The target is the YprB ribonuclease H-like domain-containing protein from Bacteroidota.

Target sequence: MKLENILFLDIETVPQHPSFFELTPEEKQLFADKTTYQRKETTAEEFYERAGIWAEFGQIVCISVGYFVSVKTQPRAFRLTTFVGEEKNLLTEFSALINRHFSKSYHRLCAHNGKEFDFPYIARRMVIHGLELPGPLQVAGKKPWEVSHLDTMELCI

Starting minibinder, 66 residues: PPNKKVREAMAVLGERAGDFADLLRRSDNPKPTKAQMAEHVRASENIVLAFVGLMFAPEQQIKDNQ

Modelled complex:
Amino acid sequence: MKLENILFLDIETVPQHPSFFELTPEEKQLFADKTTYQRKETTAEEFYERAGIWAEFGQIVCISVGYFVSVKTQPRAFRLTTFVGEEKNLLTEFSALINRHFSKSYHRLCAHNGKEFDFPYIARRMVIHGLELPGPLQVAGKKPWEVSHLDTMELCI
Amino acid sequence: PPNKKVREAMAVLGERAGDFADLLRRSDNPKPTKAQMAEHVRASENIVLAFVGLMFAPEQQIKDNQ
Repeated sequence: MKLENILFLDIETVPQHPSFFELTPEEKQLFADKTTYQRKETTAEEFYERAGIWAEFGQIVCISVGYFVSVKTQPRAFRLTTFVGEEKNLLTEFSALINRHFSKSYHRLCAHNGKEFDFPYIARRMVIHGLELPGPLQVAGKKPWEVSHLDTMELCI
Repeated sequence: PPNKKVREAMAVLGERAGDFADLLRRSDNPKPTKAQMAEHVRASENIVLAFVGLMFAPEQQIKDNQ
């Protein structure tokens, strides 16, 4: 596997609203239902500080990416950059990077717990914004072992 | 035993690992300030660098730091 074919990434997320009180009654019920298992005895109101964990209730504030490049006259170099700004714009810029440089079948995304968190989160936020999913992010309905991308959490466990 | 850089990468990745959000860096501010955004960017970039260090640490670098 060539290093240049791997896009390393991590996302940072936050809740969509400052508090549970900003939600409509329907949104409050949906959040409470969605989080029943994870919050156990904690109320939905108290648990809302963790709403950024779910793509339906959170938003991406940045995506950091790293990748190796081959330079004809130099050893392999590593590039690191971070997409920031309004979520739709940062997702559009991130998608353009993937479509331009990481769209082939031999390309791999790499993130820690990315098969369970980062990859489906990004994909869902793109869908919510009406953005077209680049091929590598079309992972809906697949199990982690069915996804060819790399997950460093699997290396730690 | 793994060298210091590998141990530091594992510690950073451990903050992302786990079944509970309290092991991950959290922010409850939906409109982060410039300072909070800088913290998000630094944390996220450090995670990416930790991935590279963990997965592709040079064998020579591992020996020198043990």

All structures here were modeled, so read every effect on binding as a prediction rather than a measurement.

## Candidate 1: M37F

Binder M37, in helix 2, rested against target V61 and V84. Adding M37F was predicted to make binding much weaker, so the starting design remained the incumbent. The variant could not be placed reliably on the target. Possibly a rigid ring did not fit where the flexible methionine had.

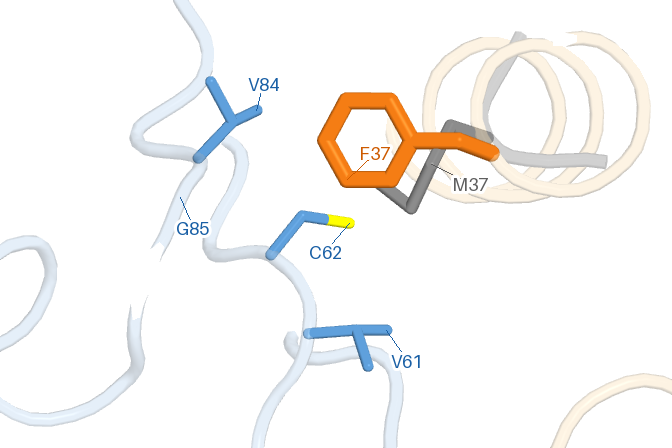
M37F, with the old side chain in gray, the new one in orange, and target V61, C62, V84 and G85 in blue. Here and below, any dashes link polar atoms that lie close in one sampled model; the description keeps to bonds found in a majority of the models.

## Candidate 2: L13H

In helix 1, binder L13 lay against target H112. Predicted affinity after L13H stood below the incumbent's. No dependable pose emerged, but a polar imidazole may have been a poor substitute for leucine's nonpolar packing.

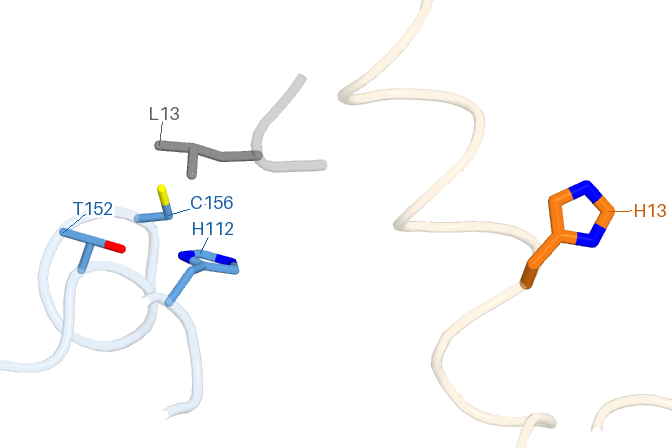
L13H laid onto the earlier pose, near target H112, T152 and C156.

## Candidate 3: R26H + E45P + F51M

Binder R26, in helix 1, grazed target E49. In helix 2, E45 touched target L80 and hydrogen-bonded to T82, while F51 met target A111, H112 and T152. Computed binding with these edits worsened sharply. The model found no convincing bound arrangement. A helix-disrupting proline was the obvious suspect, although no edit was tested alone.

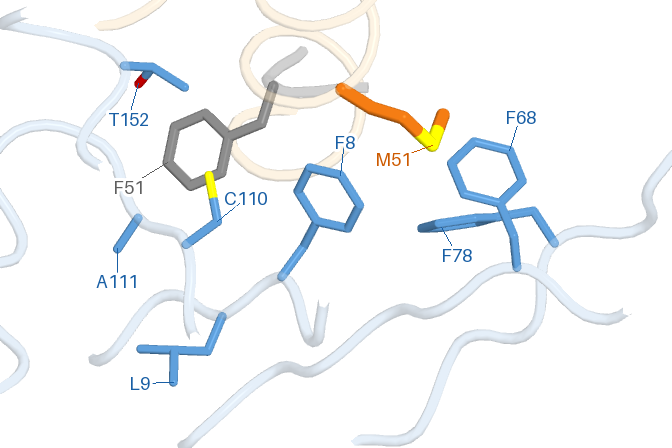
F51M among target residues including F8, A111 and T152.

## Candidate 4: R16Y + D22M + P30I

In helix 1, binder R16 formed salt bridges with target D10 and E12, and binder D22 had no regular partner. Loop residue P30 lay on target Q16, H17 and P18, with a backbone hydrogen bond to Q59. The predicted effect was strongly unfavorable. With no trustworthy pose to inspect, lost charge pairing and a looser loop were both plausible causes.

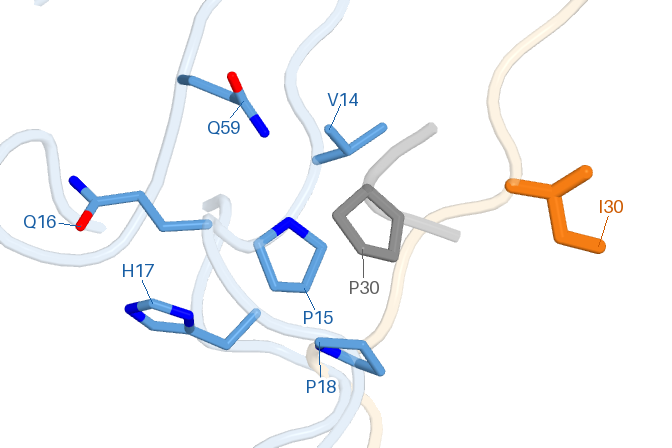
P30I laid onto the earlier pose, beside target Q16, H17, P18 and Q59.

## Candidate 5: V48I

Binder V48, in helix 2, sat on target strand residues F8, L9, S64 and L80. Benchmarked against the incumbent, V48I ranked higher for predicted binding and was carried forward. Isoleucine kept those contacts and reached target D10, V65 and F78, while binder F51 picked up target C110. The extra carbon probably filled spare room against the sheet.

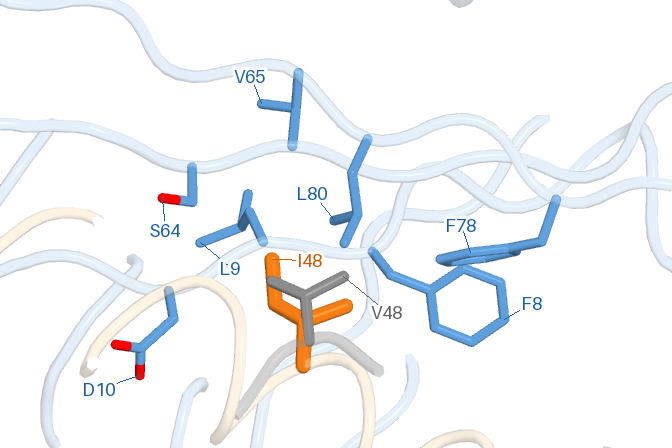
V48I against target F8, L9, D10, S64, V65, F78 and L80.

## Candidate 6: P58I

Binder P58, late in helix 2, made no lasting contact with the target. Adding P58I was expected to tighten binding, and the variant became the incumbent. Isoleucine found no steady partner either, but binder M55 gained target L3 and F8, and binder L13 gained target T152. Binder R16 lost both salt bridges. Removing proline may have regularized the helix and let the binder settle differently.

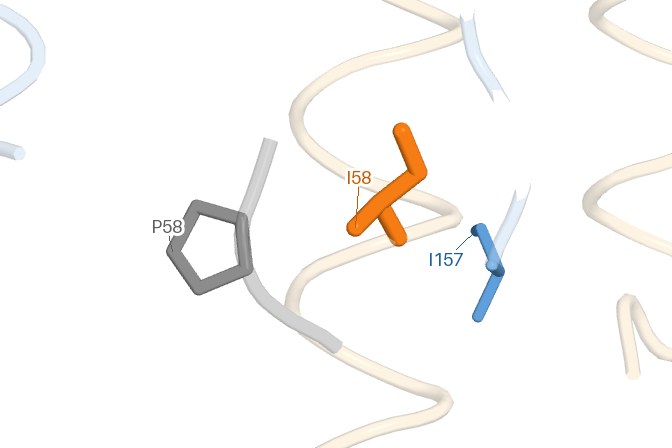
P58I near target I157, with the old binder laid onto the new pose.

## Candidate 7: R26K

By now, binder R26 formed a salt bridge with target E12. Modeled affinity after R26K fell below the incumbent's. Lysine kept the charge but held no stable contact, suggesting that the bridge needed arginine's longer reach or broader charged group.

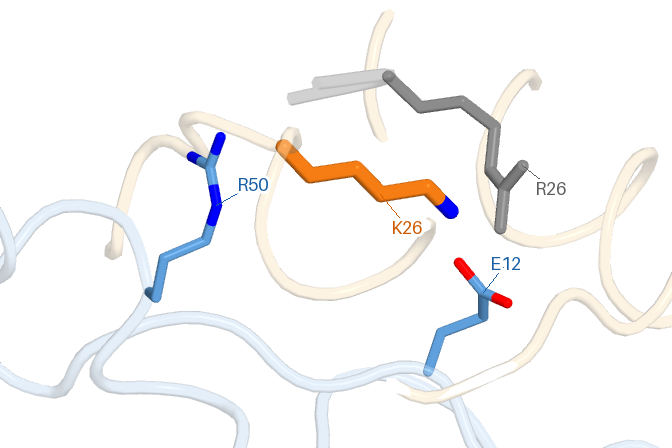
R26K near target E12 and R50, with the old binder laid onto the new pose.

## Candidate 8: F20K

Binder F20, in helix 1, only brushed target N113. Predicted binding with F20K improved, and the edit was kept. Lysine formed salt bridges with target D10 and E12 and a hydrogen bond to the backbone of I11, while binder R26 gave up its bridge. The gain probably came from trading an underused ring for a positive charge that reached both acids.

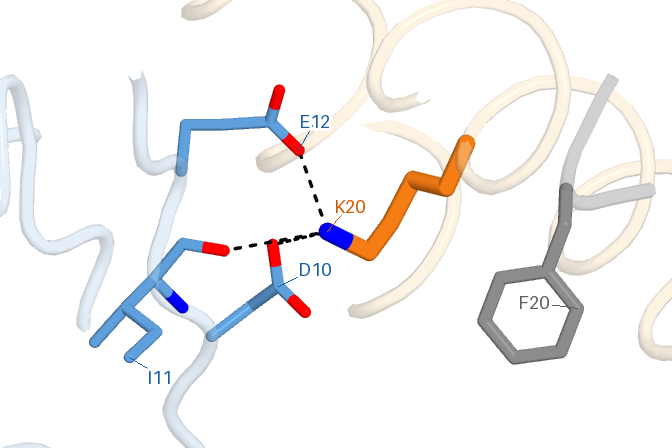
F20K beside target D10, I11 and E12, with the old binder laid onto the new pose.

## Candidate 9: S44N

Binder S44, in helix 2, hydrogen-bonded to target D10 and S64 and touched E12. The computed effect of S44N was neutral, so serine stayed. Asparagine still bonded to target S64 and the D10 backbone, which likely let it do much the same job.

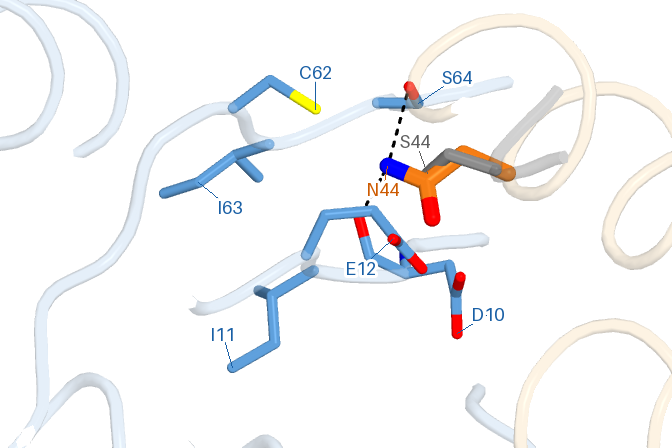
S44N among target residues including D10, E12 and S64.

## Candidate 10: V41L + S44E + L49F

Along binder helix 2, V41 touched target T82, S44 bonded to target D10 and S64, and L49 met target F78 and L80. The variant ranked about equally with the incumbent for predicted binding and was not adopted.

Binder L41 added target C62, while F49 lost target L80. Binder E44 hydrogen-bonded to target S64 and the E12 backbone, but brought negative charge close to D10 and E12. Gains and costs may have canceled.

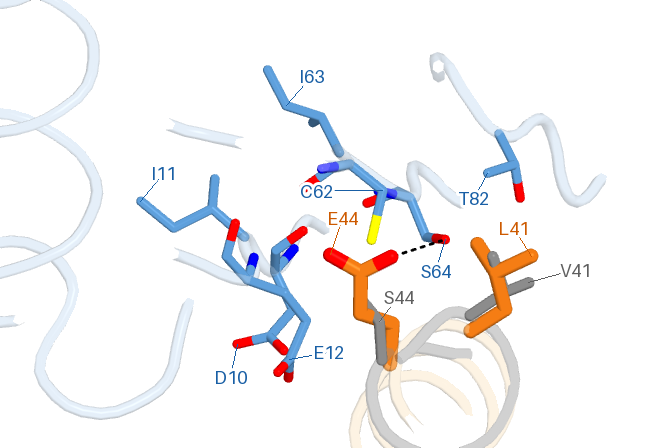
S44E and V41L near target D10, E12, C62, S64 and T82.

## Candidate 11: H40N

Binder H40, in helix 2, hydrogen-bonded to target E12 and leaned on both E12 and V61. Adding H40N was predicted to weaken binding. Asparagine still touched target E12 but lost the hydrogen bond and the V61 contact, probably because it was too short to serve both.

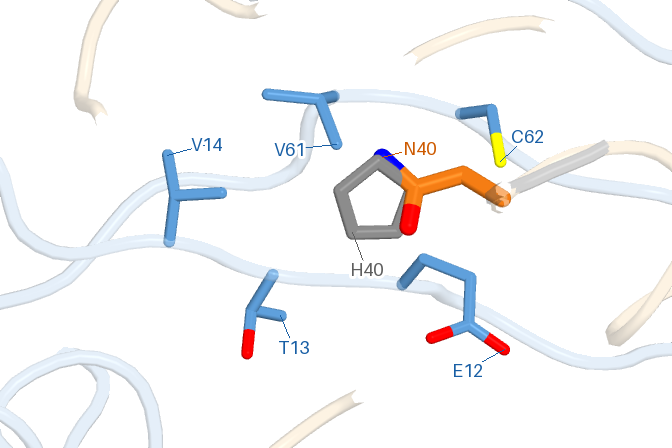
H40N beside target residues including E12 and V61.

## Candidate 12: K20Y

Binder K20 bridged target D10 and E12 and bonded to the I11 backbone. Predicted affinity after K20Y stood far below the incumbent's. Tyrosine kept the backbone bond and touched target E12, but had no salt bridges and no hold on D10. Losing the charge pairing with nothing to replace it at D10 was the likely cost.

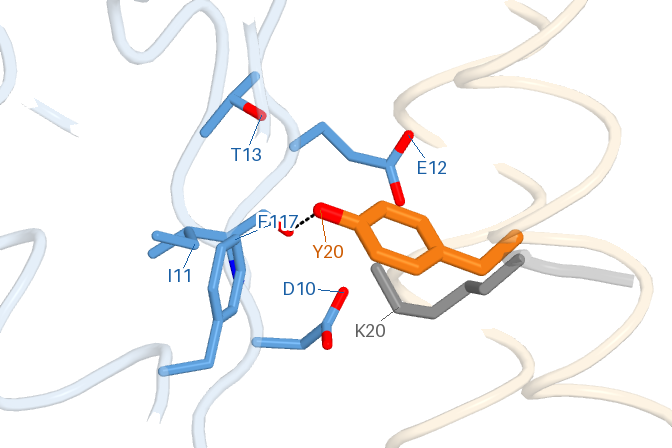
K20Y with target D10, I11, E12, T13 and F117.

## Candidate 13: P30Y

Binder P30 held the loop against target Q16, H17 and P18, with a backbone hydrogen bond to Q59. Modeled binding with P30Y worsened greatly. Tyrosine touched the same three residues, but the hydrogen bond disappeared and binder L24 lost target I53. Proline's constrained backbone probably set a loop shape that tyrosine could not maintain.

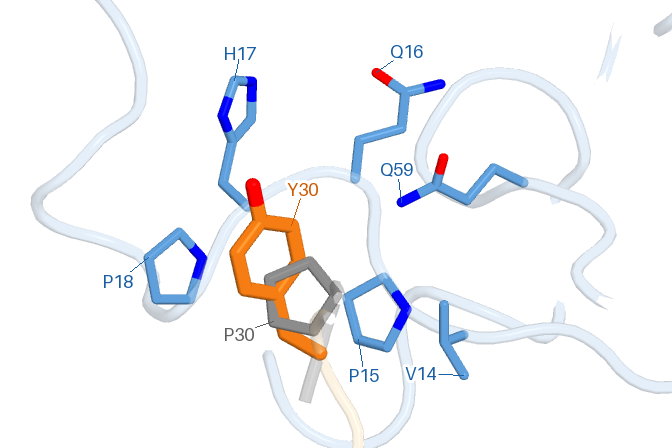
P30Y beside target Q16, H17, P18 and Q59.

## Candidate 14: L23E + I58W + K63G

Binder L23, in helix 1, skimmed target E12. In helix 2, I58 lightly touched target L155, and K63 sat near the similarly charged target R76. The combined effect was predicted to be unfavorable.

Tryptophan reached target M1 and L155, while the other new residues had no steady partners. Binder K20 lost target D10, and binder L13 lost target H112. Those losses may have outweighed the added packing, though no single edit could be blamed.

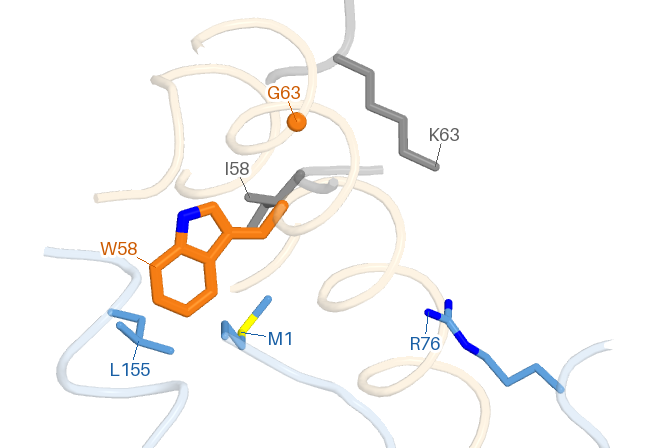
I58W and K63G near target M1, R76 and L155.

## Candidate 15: F56M

Binder F56, in helix 2, contacted target L3, F68 and R76. Compared with the incumbent, F56M ranked higher for computed binding and took its place. Methionine kept only target F68, binder E59 gained target L3, and binder S44 lost its bond to the target D10 backbone. These contacts did not clearly explain the gain.

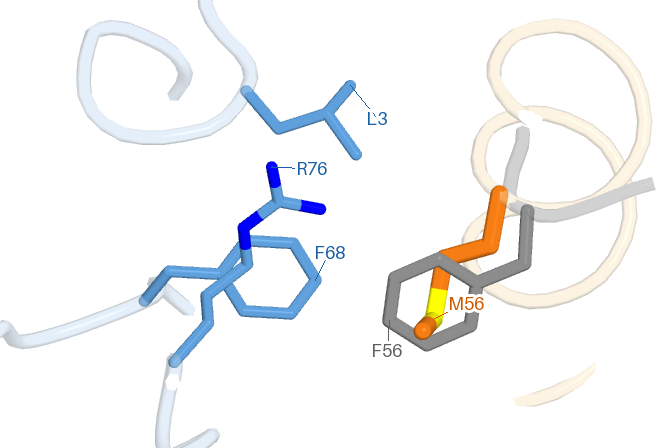
F56M with target L3, F68 and R76.

## Candidate 16: D28K

Binder loop residue D28 lay against target E49, putting two negative charges together. Adding D28K was expected to make little difference to binding, and it was not kept. Lysine did form a salt bridge with target E49. Such pairs between loops often compete with water, which may explain the lack of benefit.

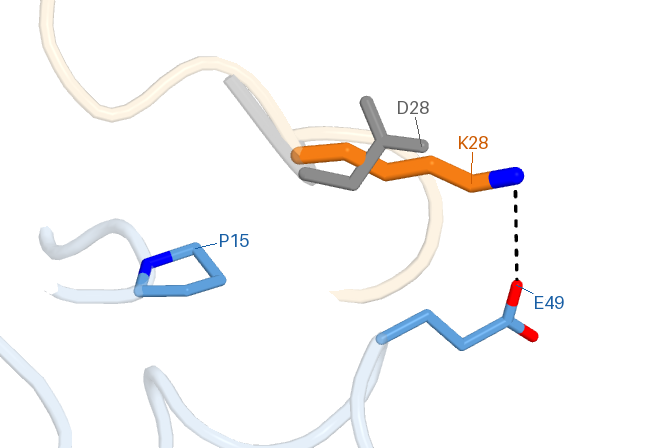
D28K near target P15 and E49.

## Candidate 17: L24M + I47L + F51I

Binder L24, in helix 1, touched target I53. In helix 2, I47 met target D10 and H112, and F51 met target F8, A111, H112 and T152. Predicted affinity rose above the incumbent's, and all three edits were carried forward.

Binder M24 switched to target F117, L47 only grazed the old partners, and I51 kept all but target T152. Binder L54 took up that contact, and M55 gained target M1. Repacking across the face probably helped, but the edits' separate shares were unknown.

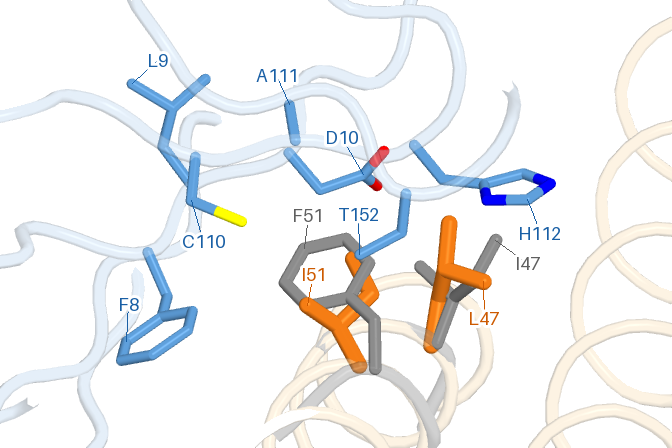
F51I and I47L near target F8, D10, A111, H112 and T152.

## Candidate 18: K20Y

K20Y came up again in the updated incumbent, where binder K20 still paired with target D10 and E12 and bonded to the I11 backbone. This time predicted binding held, and lysine stayed. Tyrosine kept the backbone bond, touched both acids and now hydrogen-bonded to target D10. That bond, absent in candidate 12, may have offset the lost salt bridges.

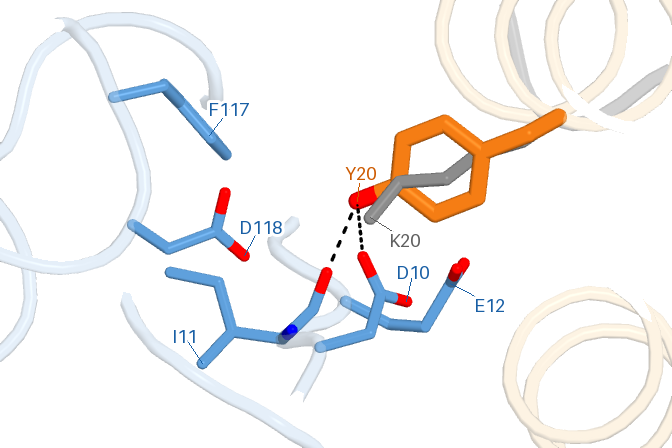
K20Y with target D10, I11, E12, F117 and D118.

## Candidate 19: S44K

Binder S44 still hydrogen-bonded to target D10 and S64 and touched E12. The modeled effect of S44K was unfavorable for binding. Lysine lost those hydrogen bonds and formed a salt bridge with target E12, while binder K20 lost its own bridge to that acid. Since asparagine and glutamate had been tolerated, the missing bonds and competition between lysines seemed likelier causes than size alone.

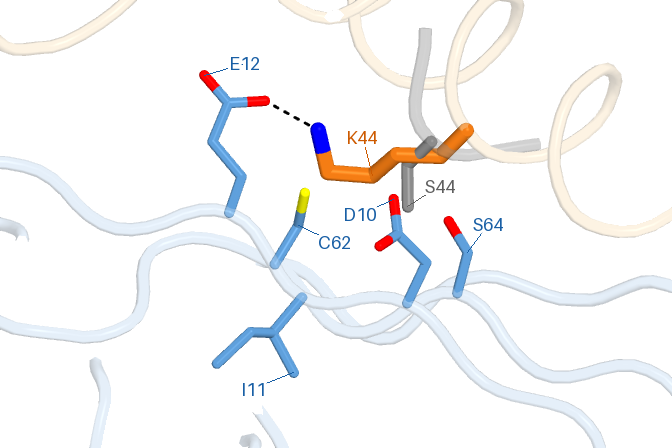
S44K among target D10, I11, E12, C62 and S64.

## The overall best and what the target favors

Candidate 17 finished best, far above the start for predicted binding and with a confidently modeled interface. It carried F20K + L24M + I47L + V48I + F51I + F56M + P58I.

Final sequence: PPNKKVREAMAVLGERAGDKADLMRRSDNPKPTKAQMAEHVRASENLILAIVGLMMAIEQQIKDNQ

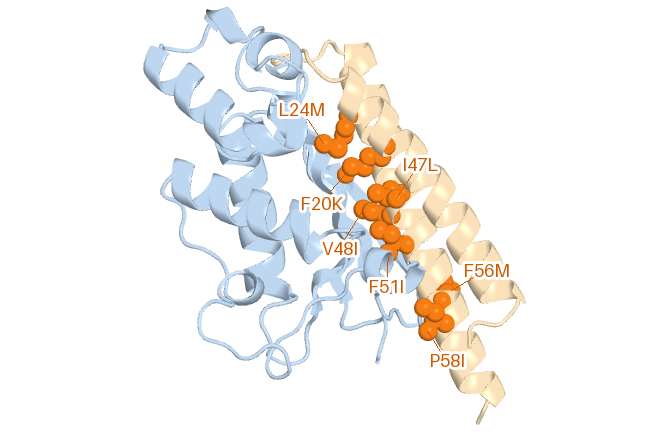
The final complex, with the target in pale blue, the binder in pale orange, and side chains that differ from the start as orange spheres.

The predictions favored a largely nonpolar helix 2 face against the target's strands, with methionine at binder position 37, isoleucine at 48 and methionine at 56. Binder I51, V52 and M55 completed the packing around target F8.

At the acidic target pair D10 and E12, they favored lysine at binder position 20, histidine at 40 and a hydrogen-bonding side chain such as serine at 44. Tyrosine at 20 matched lysine in only one of two backgrounds. Elsewhere, they preferred leucine at binder position 13 and proline at loop position 30.

The binder choices to avoid, by these predictions, were phenylalanine at 37, tyrosine at 30, a second lysine competing from 44, and proline within helix 2.